A surface that mixes greasy and charged side chains is awkward to cover: a binder must shield the hydrocarbon from water without stranding the charges beside it. That was the problem posed to a nanobody by a largely helical site on a DUF2171 domain-containing protein from Deinococcus. All structures and outcomes here reflect how a prediction model saw the interface, and none came from an experiment.

Target sequence: MSNQEMRAMEQTLGTELRAKIVEHLPIKDLDGEHVGTVDRLEGDQIRLTKTEAMEGKDHSLKLSDVRSVDDLGVYLSKRQSELHF

Starting nanobody: QVQLQESGGGLEQPGGSLRLSCATSGVSGVLLFLGWYRQAPGKQRELVATFLLGRGTKYADFVEGRFTISRDNAKNTVYLQMNGLRPEDTAVYYCHASEYSLADDEPEHYWGQGTQVTVSS

Computed backbone of the complex, before any changes:
């Protein structure tokens, strides 16, 4: 694969990440379990949509914990028990 | 700033094996690429193997199934297992990362210092 092909793939991946992560996608942990829903990006953090179960507590995830993003969700590289809220 | 630190290079005979390691730190964005390039004297740096965000792994054709990229997320380390080494694998091997953040319009590229792999003829 040429350097030009790698740069094209890089642009594609970056564009897909930016477009998808602002779509309020569900977040799944390493085992596929639901963690929360993307509210917004803030620096190196993903802010989660608040729910009544959270009782107003702020939850965020490190952007560096994202393994992949597709049309159905944001997939983390850790299990929910390994995350620090 | 992403920092990449390679280790594991050395001298080996044809048919031998080496395992390269790359410790990663300072990642604040999402890594679009994380993997290995190499550069032999007088040649351009070329892809060996890399993880692609959401797309698995990609290997250069010359790898021919001999090398395997892997990662240990708990240790923040990416590895290159090199088997069936040949004299033409002689090169400096570089760890490489492409980091994306929404604060930047373009990804940032990071390189390690390189580790020498030498395969005797």
């Amino acid at each position: 694969m040429s350097n030009q092909e790698m740069r094209a793939m890089e642009q594609t991946l970056g564009t897909e990440l930016r477009a998808k992560i602002v779509e309020h996608l569900p977040i799944k942990d390493l085992d596929g379990e639901h963690v929360g829903t993307v509210d917004r990006l803030e620096g190196d953090q993903i802010r989660l949509t608040k729910t009544e179960a959270m009782e107003g507590k702020d939850h965020s995830l490190k952007l560096s914990d994202v393994r992949s993003v597709d049309d159905l969700g944001v997939y983390l590289s850790k299990r929910q028990s390994e995350l620090h809220f | 700033q992403v920092q990449l630190q390679e280790s594991g290079g050395g001298l080996e005979q044809p048919g031998g094996s080496l395992r390269l390691s790359c410790a990663t730190s300072g990642v604040s964005g999402v890594l679009l690429f994380l993997g290995w390039y190499r550069q032999a004297p007088g040649k351009q740096r070329e892809l060996v193997a890399t993880f692609l965000l959401g797309r698995g792994t990609k290997y250069a054709d010359f790898v021919e199934g001999r090398f395997t990229i892997s990662r240990d997320n708990a240790k923040n380390t990416v590895y290159l297992q090199m088997n069936g080494l040949r004299p033409e694998d002689t090169a400096v091997y570089y760890c490489h990362a492409s980091e994306y953040s929404l604060a930047d319009d373009e990804p940032e590229h990071y390189w390690g210092q390189g580790t020498q792999v030498t395969v005797s003829s």

Numbering runs sequentially along each chain, without an antibody scheme. At the start, binder Phe33 lay against target Met6, Met9, Glu10 and Leu13, while neighboring binder residues met the charged Glu16 and Arg18. In each round a script made swaps in the working design, meaning the best nanobody so far, and the variant was compared with it.

## Round 1: positions 32, 98 and 102

The swaps were Leu32→Lys, Ser98→Arg and Leu102→Val. Leu32 had rested on target Glu10, Leu13 and Gly14, Ser98 had hydrogen-bonded to Glu10, and Leu102 had touched Arg18 and Leu41. The variant ranked worse and could not be placed reliably. Positive charges might seem suited to Glu10, but these long side chains may have crowded a close-fitting patch.

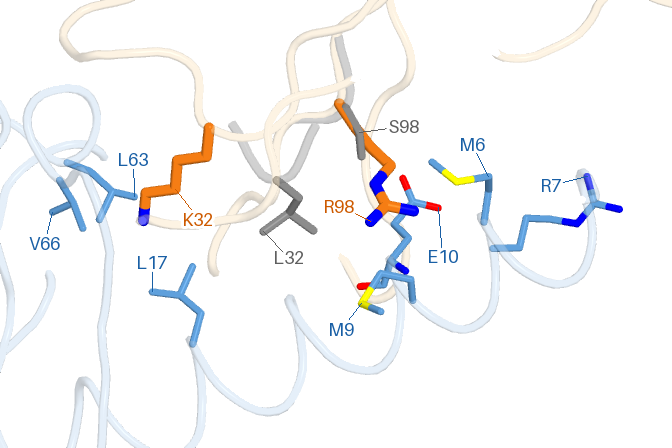
Leu32→Lys and Ser98→Arg laid onto the earlier pose near target Glu10, with old side chains gray, new ones orange and target residues blue. Dashes in these pictures mark polar contacts in a single prediction; the text counts only contacts that most of the models share.

## Round 2: positions 30, 100 and 107

Val30→Pro, Tyr100→Lys and Pro107→Arg came together. Val30 had contacted target Leu17 and Leu63, Tyr100 had covered Gly14 and Leu17 while hydrogen-bonding to Arg18, and Pro107 had leaned on Glu10. The combination was computed to be unfavorable, with no dependable pose. One possible cause was trading an aromatic ring for a positive charge beside target Arg18.

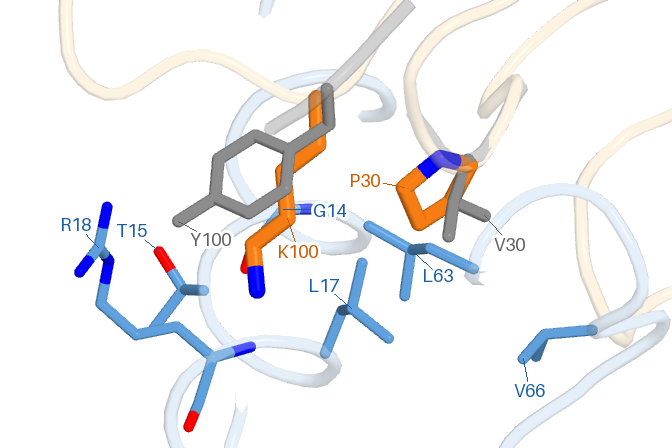
Val30→Pro and Tyr100→Lys laid onto the earlier pose, with target Leu17, Arg18 and Leu63.

## Round 3: positions 27 and 28

Val27→His and Ser28→Asn altered CDR1, the first binding loop. Both old residues had grazed target Ser64, and Ser28 also Asp44 and Leu63. The ranking stayed about level, and the starting design was retained. His27 settled against Ser64, while Asn28 remained peripheral, suggesting that this rim tolerated polar replacements without rewarding them.

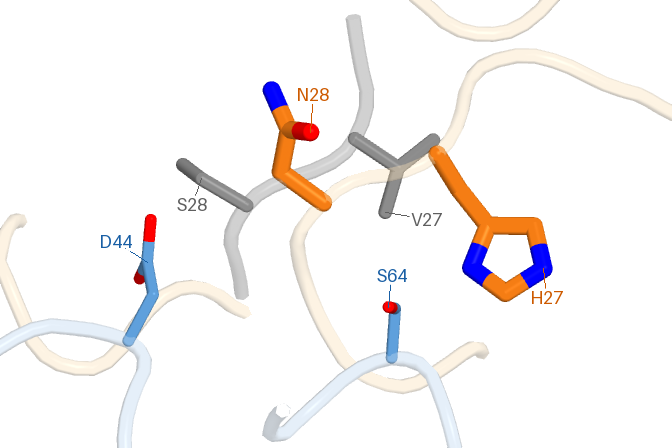
Val27→His and Ser28→Asn beside target Asp44 and Ser64.

## Round 4: positions 98, 100 and 102

Ser98→Ala and Tyr100→Phe removed the hydroxyls of residues that had hydrogen-bonded to target Glu10 and Arg18, respectively. Leu102→Val shortened the side chain touching Arg18 and Leu41. By the score, the result was inferior, and its placement was uncertain. Leaving charged target groups without hydroxyl partners plausibly carried a cost, although no swap was tested alone.

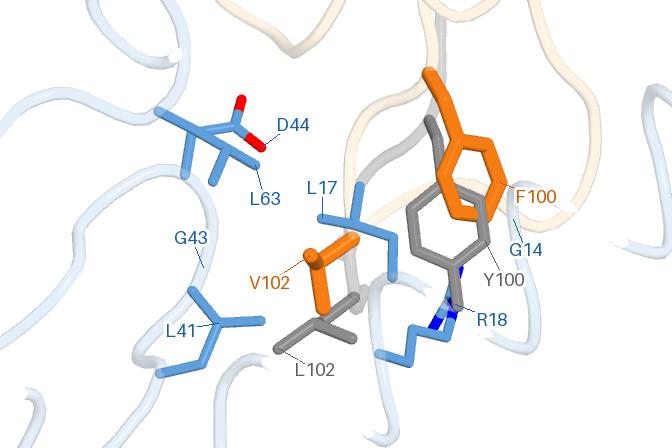
Tyr100→Phe and Leu102→Val near target Leu17, Arg18 and Leu41.

## Round 5: positions 53 and 102

Leu53→Trp was paired with Leu102→Val. Leu53 had only brushed target Leu13, Arg67 and Ser68, whereas Leu102 had lain against Arg18 and Leu41, its backbone hydrogen-bonded to Arg18. This variant ranked better and became the working design.

Trp53 reached target Leu17 and Val69, a natural setting for a broad ring. Val102 touched Leu41, Gly43 and Leu63, with backbone hydrogen bonds to Arg18 and Asp44. Its presence here suggests that valine alone did not explain rounds 1 and 4.

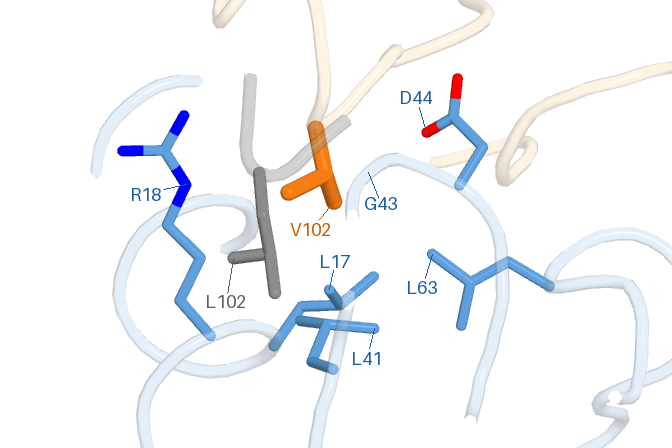
Leu102→Val among target Arg18, Leu41, Gly43, Asp44 and Leu63.

## Round 6: positions 30 and 103

Val30→Ile enlarged the residue on target Leu17 and Leu63, and Ala103→Tyr replaced one that had skimmed Gly43 and Asp44. The pair was computed to be favorable and was carried forward.

The pose shifted. Ile30 now met target Leu17, Val66, Arg67 and Ser68, and Trp53 left Val69 and gained Glu16. Binder Ser28 formed a backbone hydrogen bond to target Ser77. Tyr103 made no lasting contact, so fuller packing at position 30 is a tempting but unproven explanation.

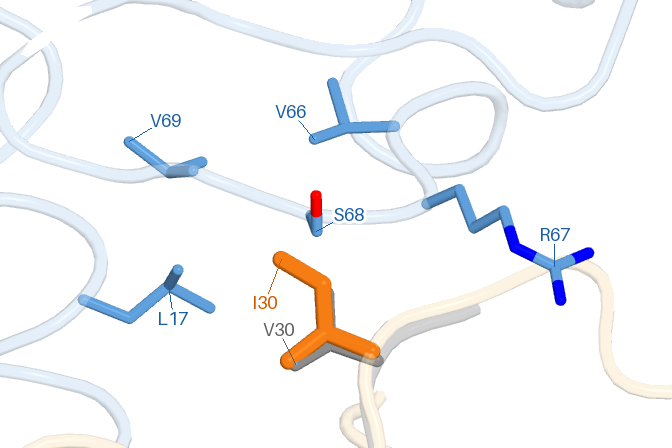
Val30→Ile, with the old binder laid onto the new pose, beside target Leu17, Val66, Arg67 and Ser68.

## Round 7: positions 29, 32 and 52

Next came Gly29→Leu, Leu32→Val and Leu52→Ile. Gly29 had lightly touched target Val66 and Arg67, Leu32 had contacted Glu10 and Leu13, and Leu52 had also met Leu13. The design ranked far worse, without a trustworthy pose. Valine and isoleucine branch closer to the backbone than leucine and may have fitted Leu13 poorly, or the loop may have needed its glycine.

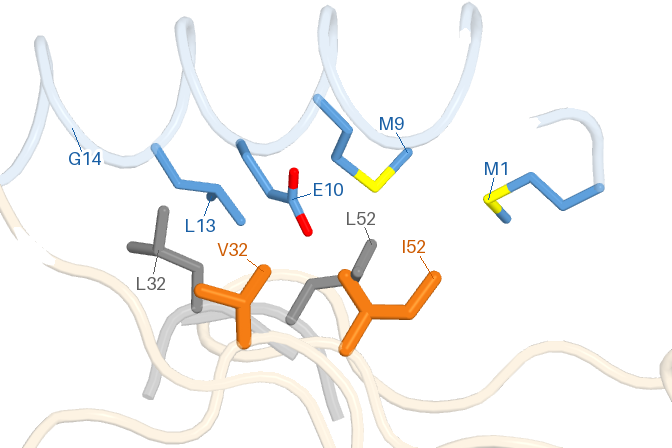
Leu32→Val and Leu52→Ile around target Glu10 and Leu13.

## Round 8: positions 27, 53 and 55

Val27→Gln, Trp53→Leu and Arg55→Leu were combined. Val27 had no regular partner, Trp53 had covered target Glu16, Leu17 and Lys20, and Arg55 had lain on Leu13 while forming a salt bridge with Glu16. The score judged this far inferior, and no clear pose emerged. Losing both the ring and the charge pair probably left that helix poorly held.

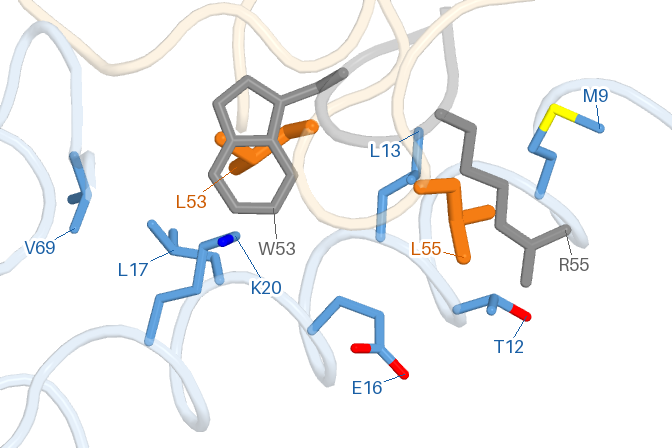
Trp53→Leu and Arg55→Leu facing target Leu13, Glu16, Leu17 and Lys20.

## Round 9: positions 32 and 107

Leu32→Gly removed a side chain from target Glu10 and Leu13, while Pro107→Tyr enlarged another residue on Glu10. The change was computed to be strongly unfavorable.

In a shifted pose, Tyr107 touched both target residues and hydrogen-bonded to the Glu10 backbone, but Gly32 scarcely reached Leu13. Binder Leu52 also lost Leu13. The new ring apparently could not replace the leucine packing it accompanied the loss of.

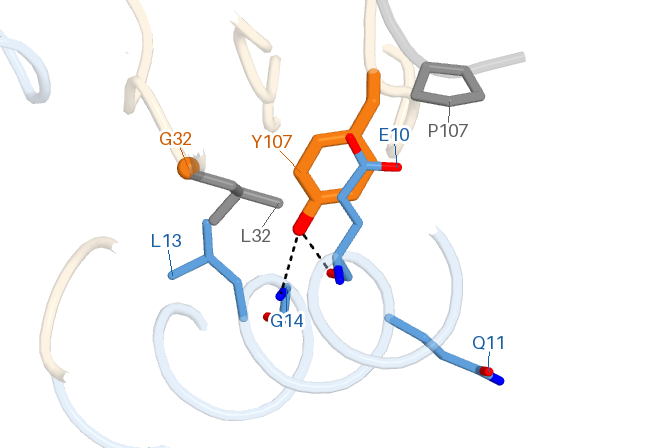
Leu32→Gly and Pro107→Tyr, with the old binder laid onto the new pose, near target Glu10 and Leu13.

## Round 10: positions 30, 53 and 103

Ile30→Val, Trp53→Leu and Tyr103→Ala restored starting residues. Ile30 had spanned target Leu17 and Val66 through Ser68, Trp53 had covered Glu16, Leu17 and Lys20, and Tyr103 had no stable partner. The reversion ranked worse.

The binder moved, returning Val30 to target Leu17 and Leu63 and leaving Leu53 with Leu17 alone. This supported the combined value of the larger residues without separating their contributions.

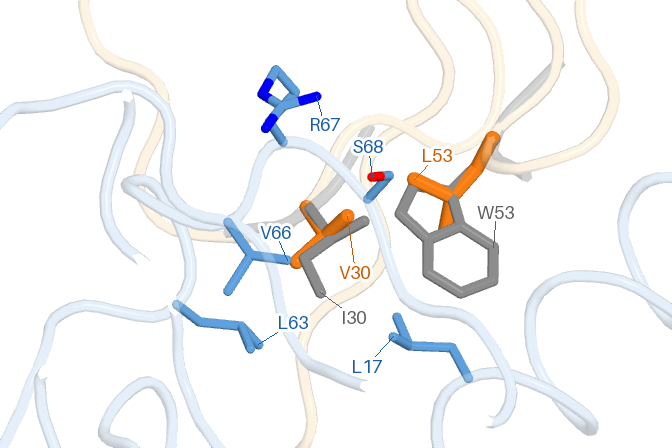
Ile30→Val and Trp53→Leu, with the old binder laid onto the new pose, near target Leu17, Leu63 and Val66.

## Round 11: positions 28 and 55

Ser28→Phe changed the residue whose backbone had bonded to target Ser77, and Arg55→Tyr changed the one meeting Leu13 and Glu16. The variant was far inferior by the score and lacked a settled pose. Tyrosine cannot form a salt bridge with Glu16, though bulk at position 28 may also have interfered.

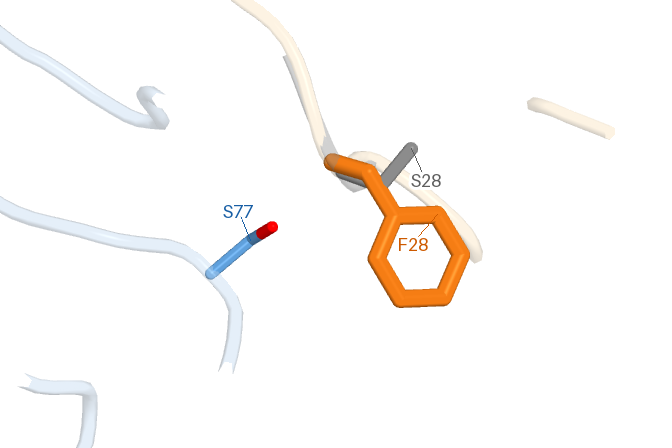
Ser28→Phe laid onto the earlier pose beside target Ser77.

## Round 12: positions 55 and 102

Arg55→Trp replaced the partner of target Leu13 and Glu16, and Val102→Ile extended a residue touching Asp44 and Leu63. Together they ranked far worse, with no credible placement. Leucine, tyrosine and tryptophan at position 55 had now all accompanied large losses. That pointed toward the salt bridge, although each came with other swaps.

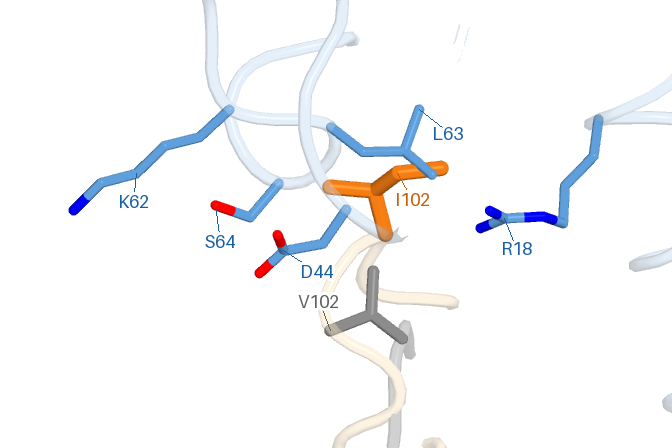
Val102→Ile laid onto the earlier pose near target Asp44 and Leu63.

## Round 13: positions 29 and 58

Gly29→Asp added a side chain where glycine had grazed target Val66 and Arg67, and Lys58→Arg altered the contact with Met1. The computed effect was strongly unfavorable.

Arg58 still touched target Met1, Asp29 brushed Ser64, and binder Ser28 lost its bond to Ser77. These modest changes hardly explained the drop. Together with round 7, they hinted that position 29 needed glycine's small size or backbone freedom.

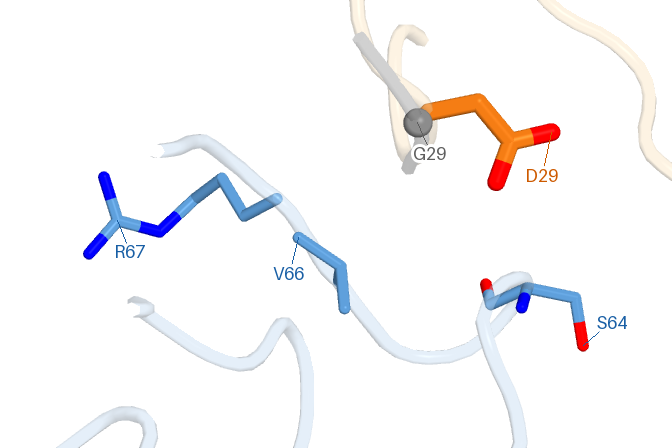
Gly29→Asp near target Ser64, Val66 and Arg67.

## Round 14: positions 54, 101 and 106

Gly54→Asn, Ser101→Gly and Glu106→Gly involved residues with no sustained target contact. The variant proved superior by the score and became the working design.

Asn54 just reached target Lys20, and neither glycine found a steady partner. Elsewhere, binder Ile30 gained a hydrogen bond between its backbone and that of target Val66, while Leu32 lost Glu10. The loops may have settled more comfortably, but the contacts left the cause open.

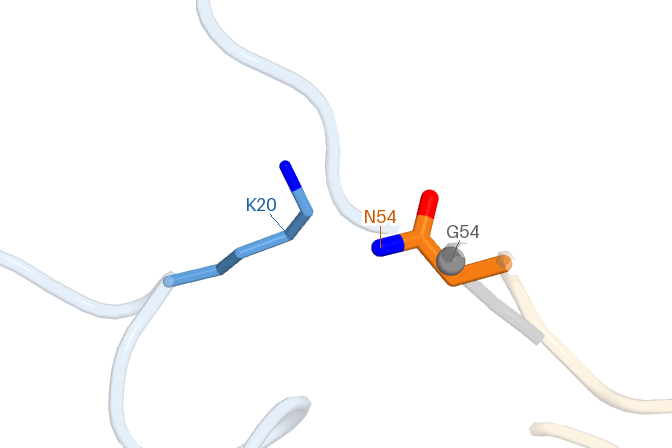
Gly54→Asn beside target Lys20.

## Round 15: positions 31 and 99

Leu31→Phe and Glu99→Leu likewise changed residues that had no consistent contact with the target. This pair ranked better and was kept.

Neither new side chain engaged the target. However, binder Ser28 and Gly29 gained hydrogen bonds to the backbone of target Ser64, and Leu32 regained Gly14, while Tyr100 lost Gly14 and its bond to Arg18. Any benefit was presumably indirect, perhaps through loop shape.

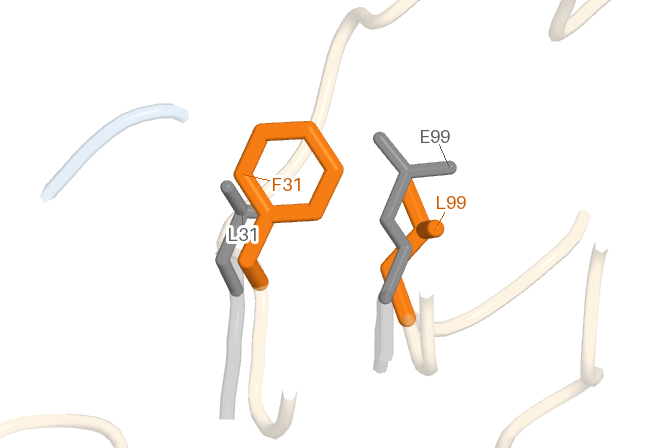
Leu31→Phe and Glu99→Leu, with no target residue close enough to be drawn.

## Round 16: positions 30 and 98

Ile30→Pro replaced a residue that had touched target Leu17 and Val66 through Ser68, with a backbone hydrogen bond to Val66. Ser98→Asp replaced a hydrogen-bond partner of Glu10. The outcome was computed to be strongly unfavorable.

Pro30 still touched target Leu17 and Val66 but lost the backbone bond, consistent with proline's lack of an amide hydrogen. Asp98 put a negative charge close to Glu10, where repulsion was likely. Either swap could have been costly.

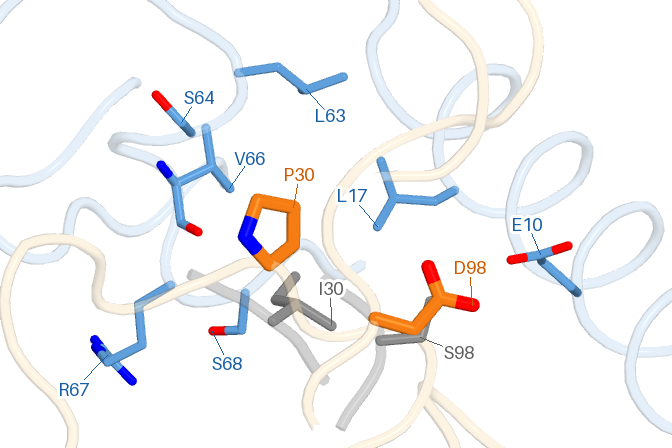
Ile30→Pro and Ser98→Asp with target Glu10, Leu17 and Val66.

## Round 17: positions 34, 103 and 106

The swaps were Leu34→Val, Tyr103→Phe and Gly106→Arg. Leu34 had no regular target partner, Tyr103 had skimmed target Asp44, and the Gly106 backbone had hydrogen-bonded to Asp44. The variant ranked better and was adopted.

Phe103 still grazed Asp44, while Val34 and Arg106 made no steady contact, so no new salt bridge explained the gain. Binder Tyr100 recovered its hydrogen bond to target Arg18 and lay against it, which may have helped, although Ser28 lost its bonds to Ser64 and Ser77.

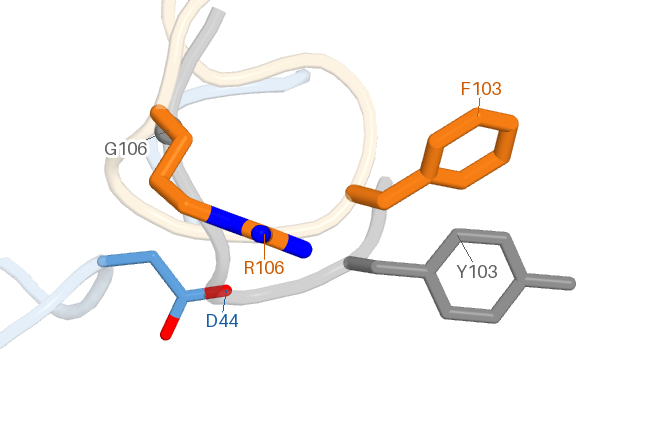
Tyr103→Phe and Gly106→Arg near target Asp44.

## The resulting design

The round 17 design was the overall best, ranking far better than the start with a confidently predicted interface. It accumulated the swaps from rounds 5, 6, 14, 15 and 17.

Final nanobody: QVQLQESGGGLEQPGGSLRLSCATSGVSGIFLFVGWYRQAPGKQRELVATFLWNRGTKYADFVEGRFTISRDNAKNTVYLQMNGLRPEDTAVYYCHASLYGVFDDRPEHYWGQGTQVTVSS

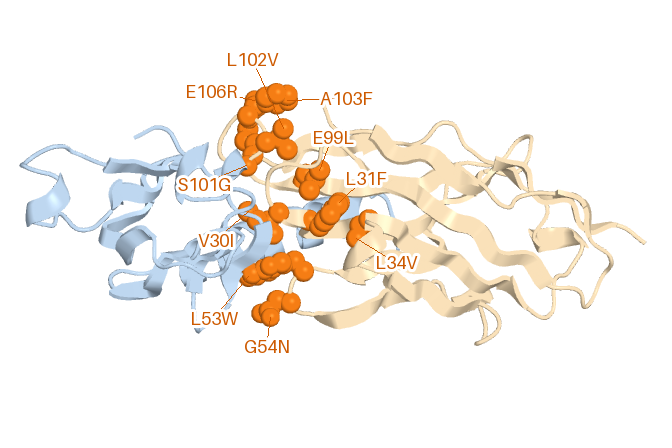
The whole final complex, with the target pale blue, the binder pale orange and side chains that differ from the start shown as orange spheres.

## What this target wants

The predictions favored hydrophobic cover centered on target Leu13 and Leu17. Binder Leu32, Phe33 and Leu52 gathered on Leu13, with Phe33 extending over Met6 and Met9. Leu17 was met by Ile30 and the broad rings of Trp53 and Tyr100.

Around that core, the favored designs matched the target's charges. Binder Arg55 formed a salt bridge with Glu16, Ser98 and His109 hydrogen-bonded to Glu10, and Tyr100 did so with Arg18. At the edge, binder Gly29 and Gly101 paired their backbones with that of target Ser64. Residues making little or no contact also seemed worth varying.

The predictions argued against shrinking or charging binder position 32, removing the charge at 55, replacing Ser98 or Tyr100, adding a side chain at 29, or putting proline at 30. Because swaps always came in groups, these remain inferred preferences, and whether any design really binds is unknown.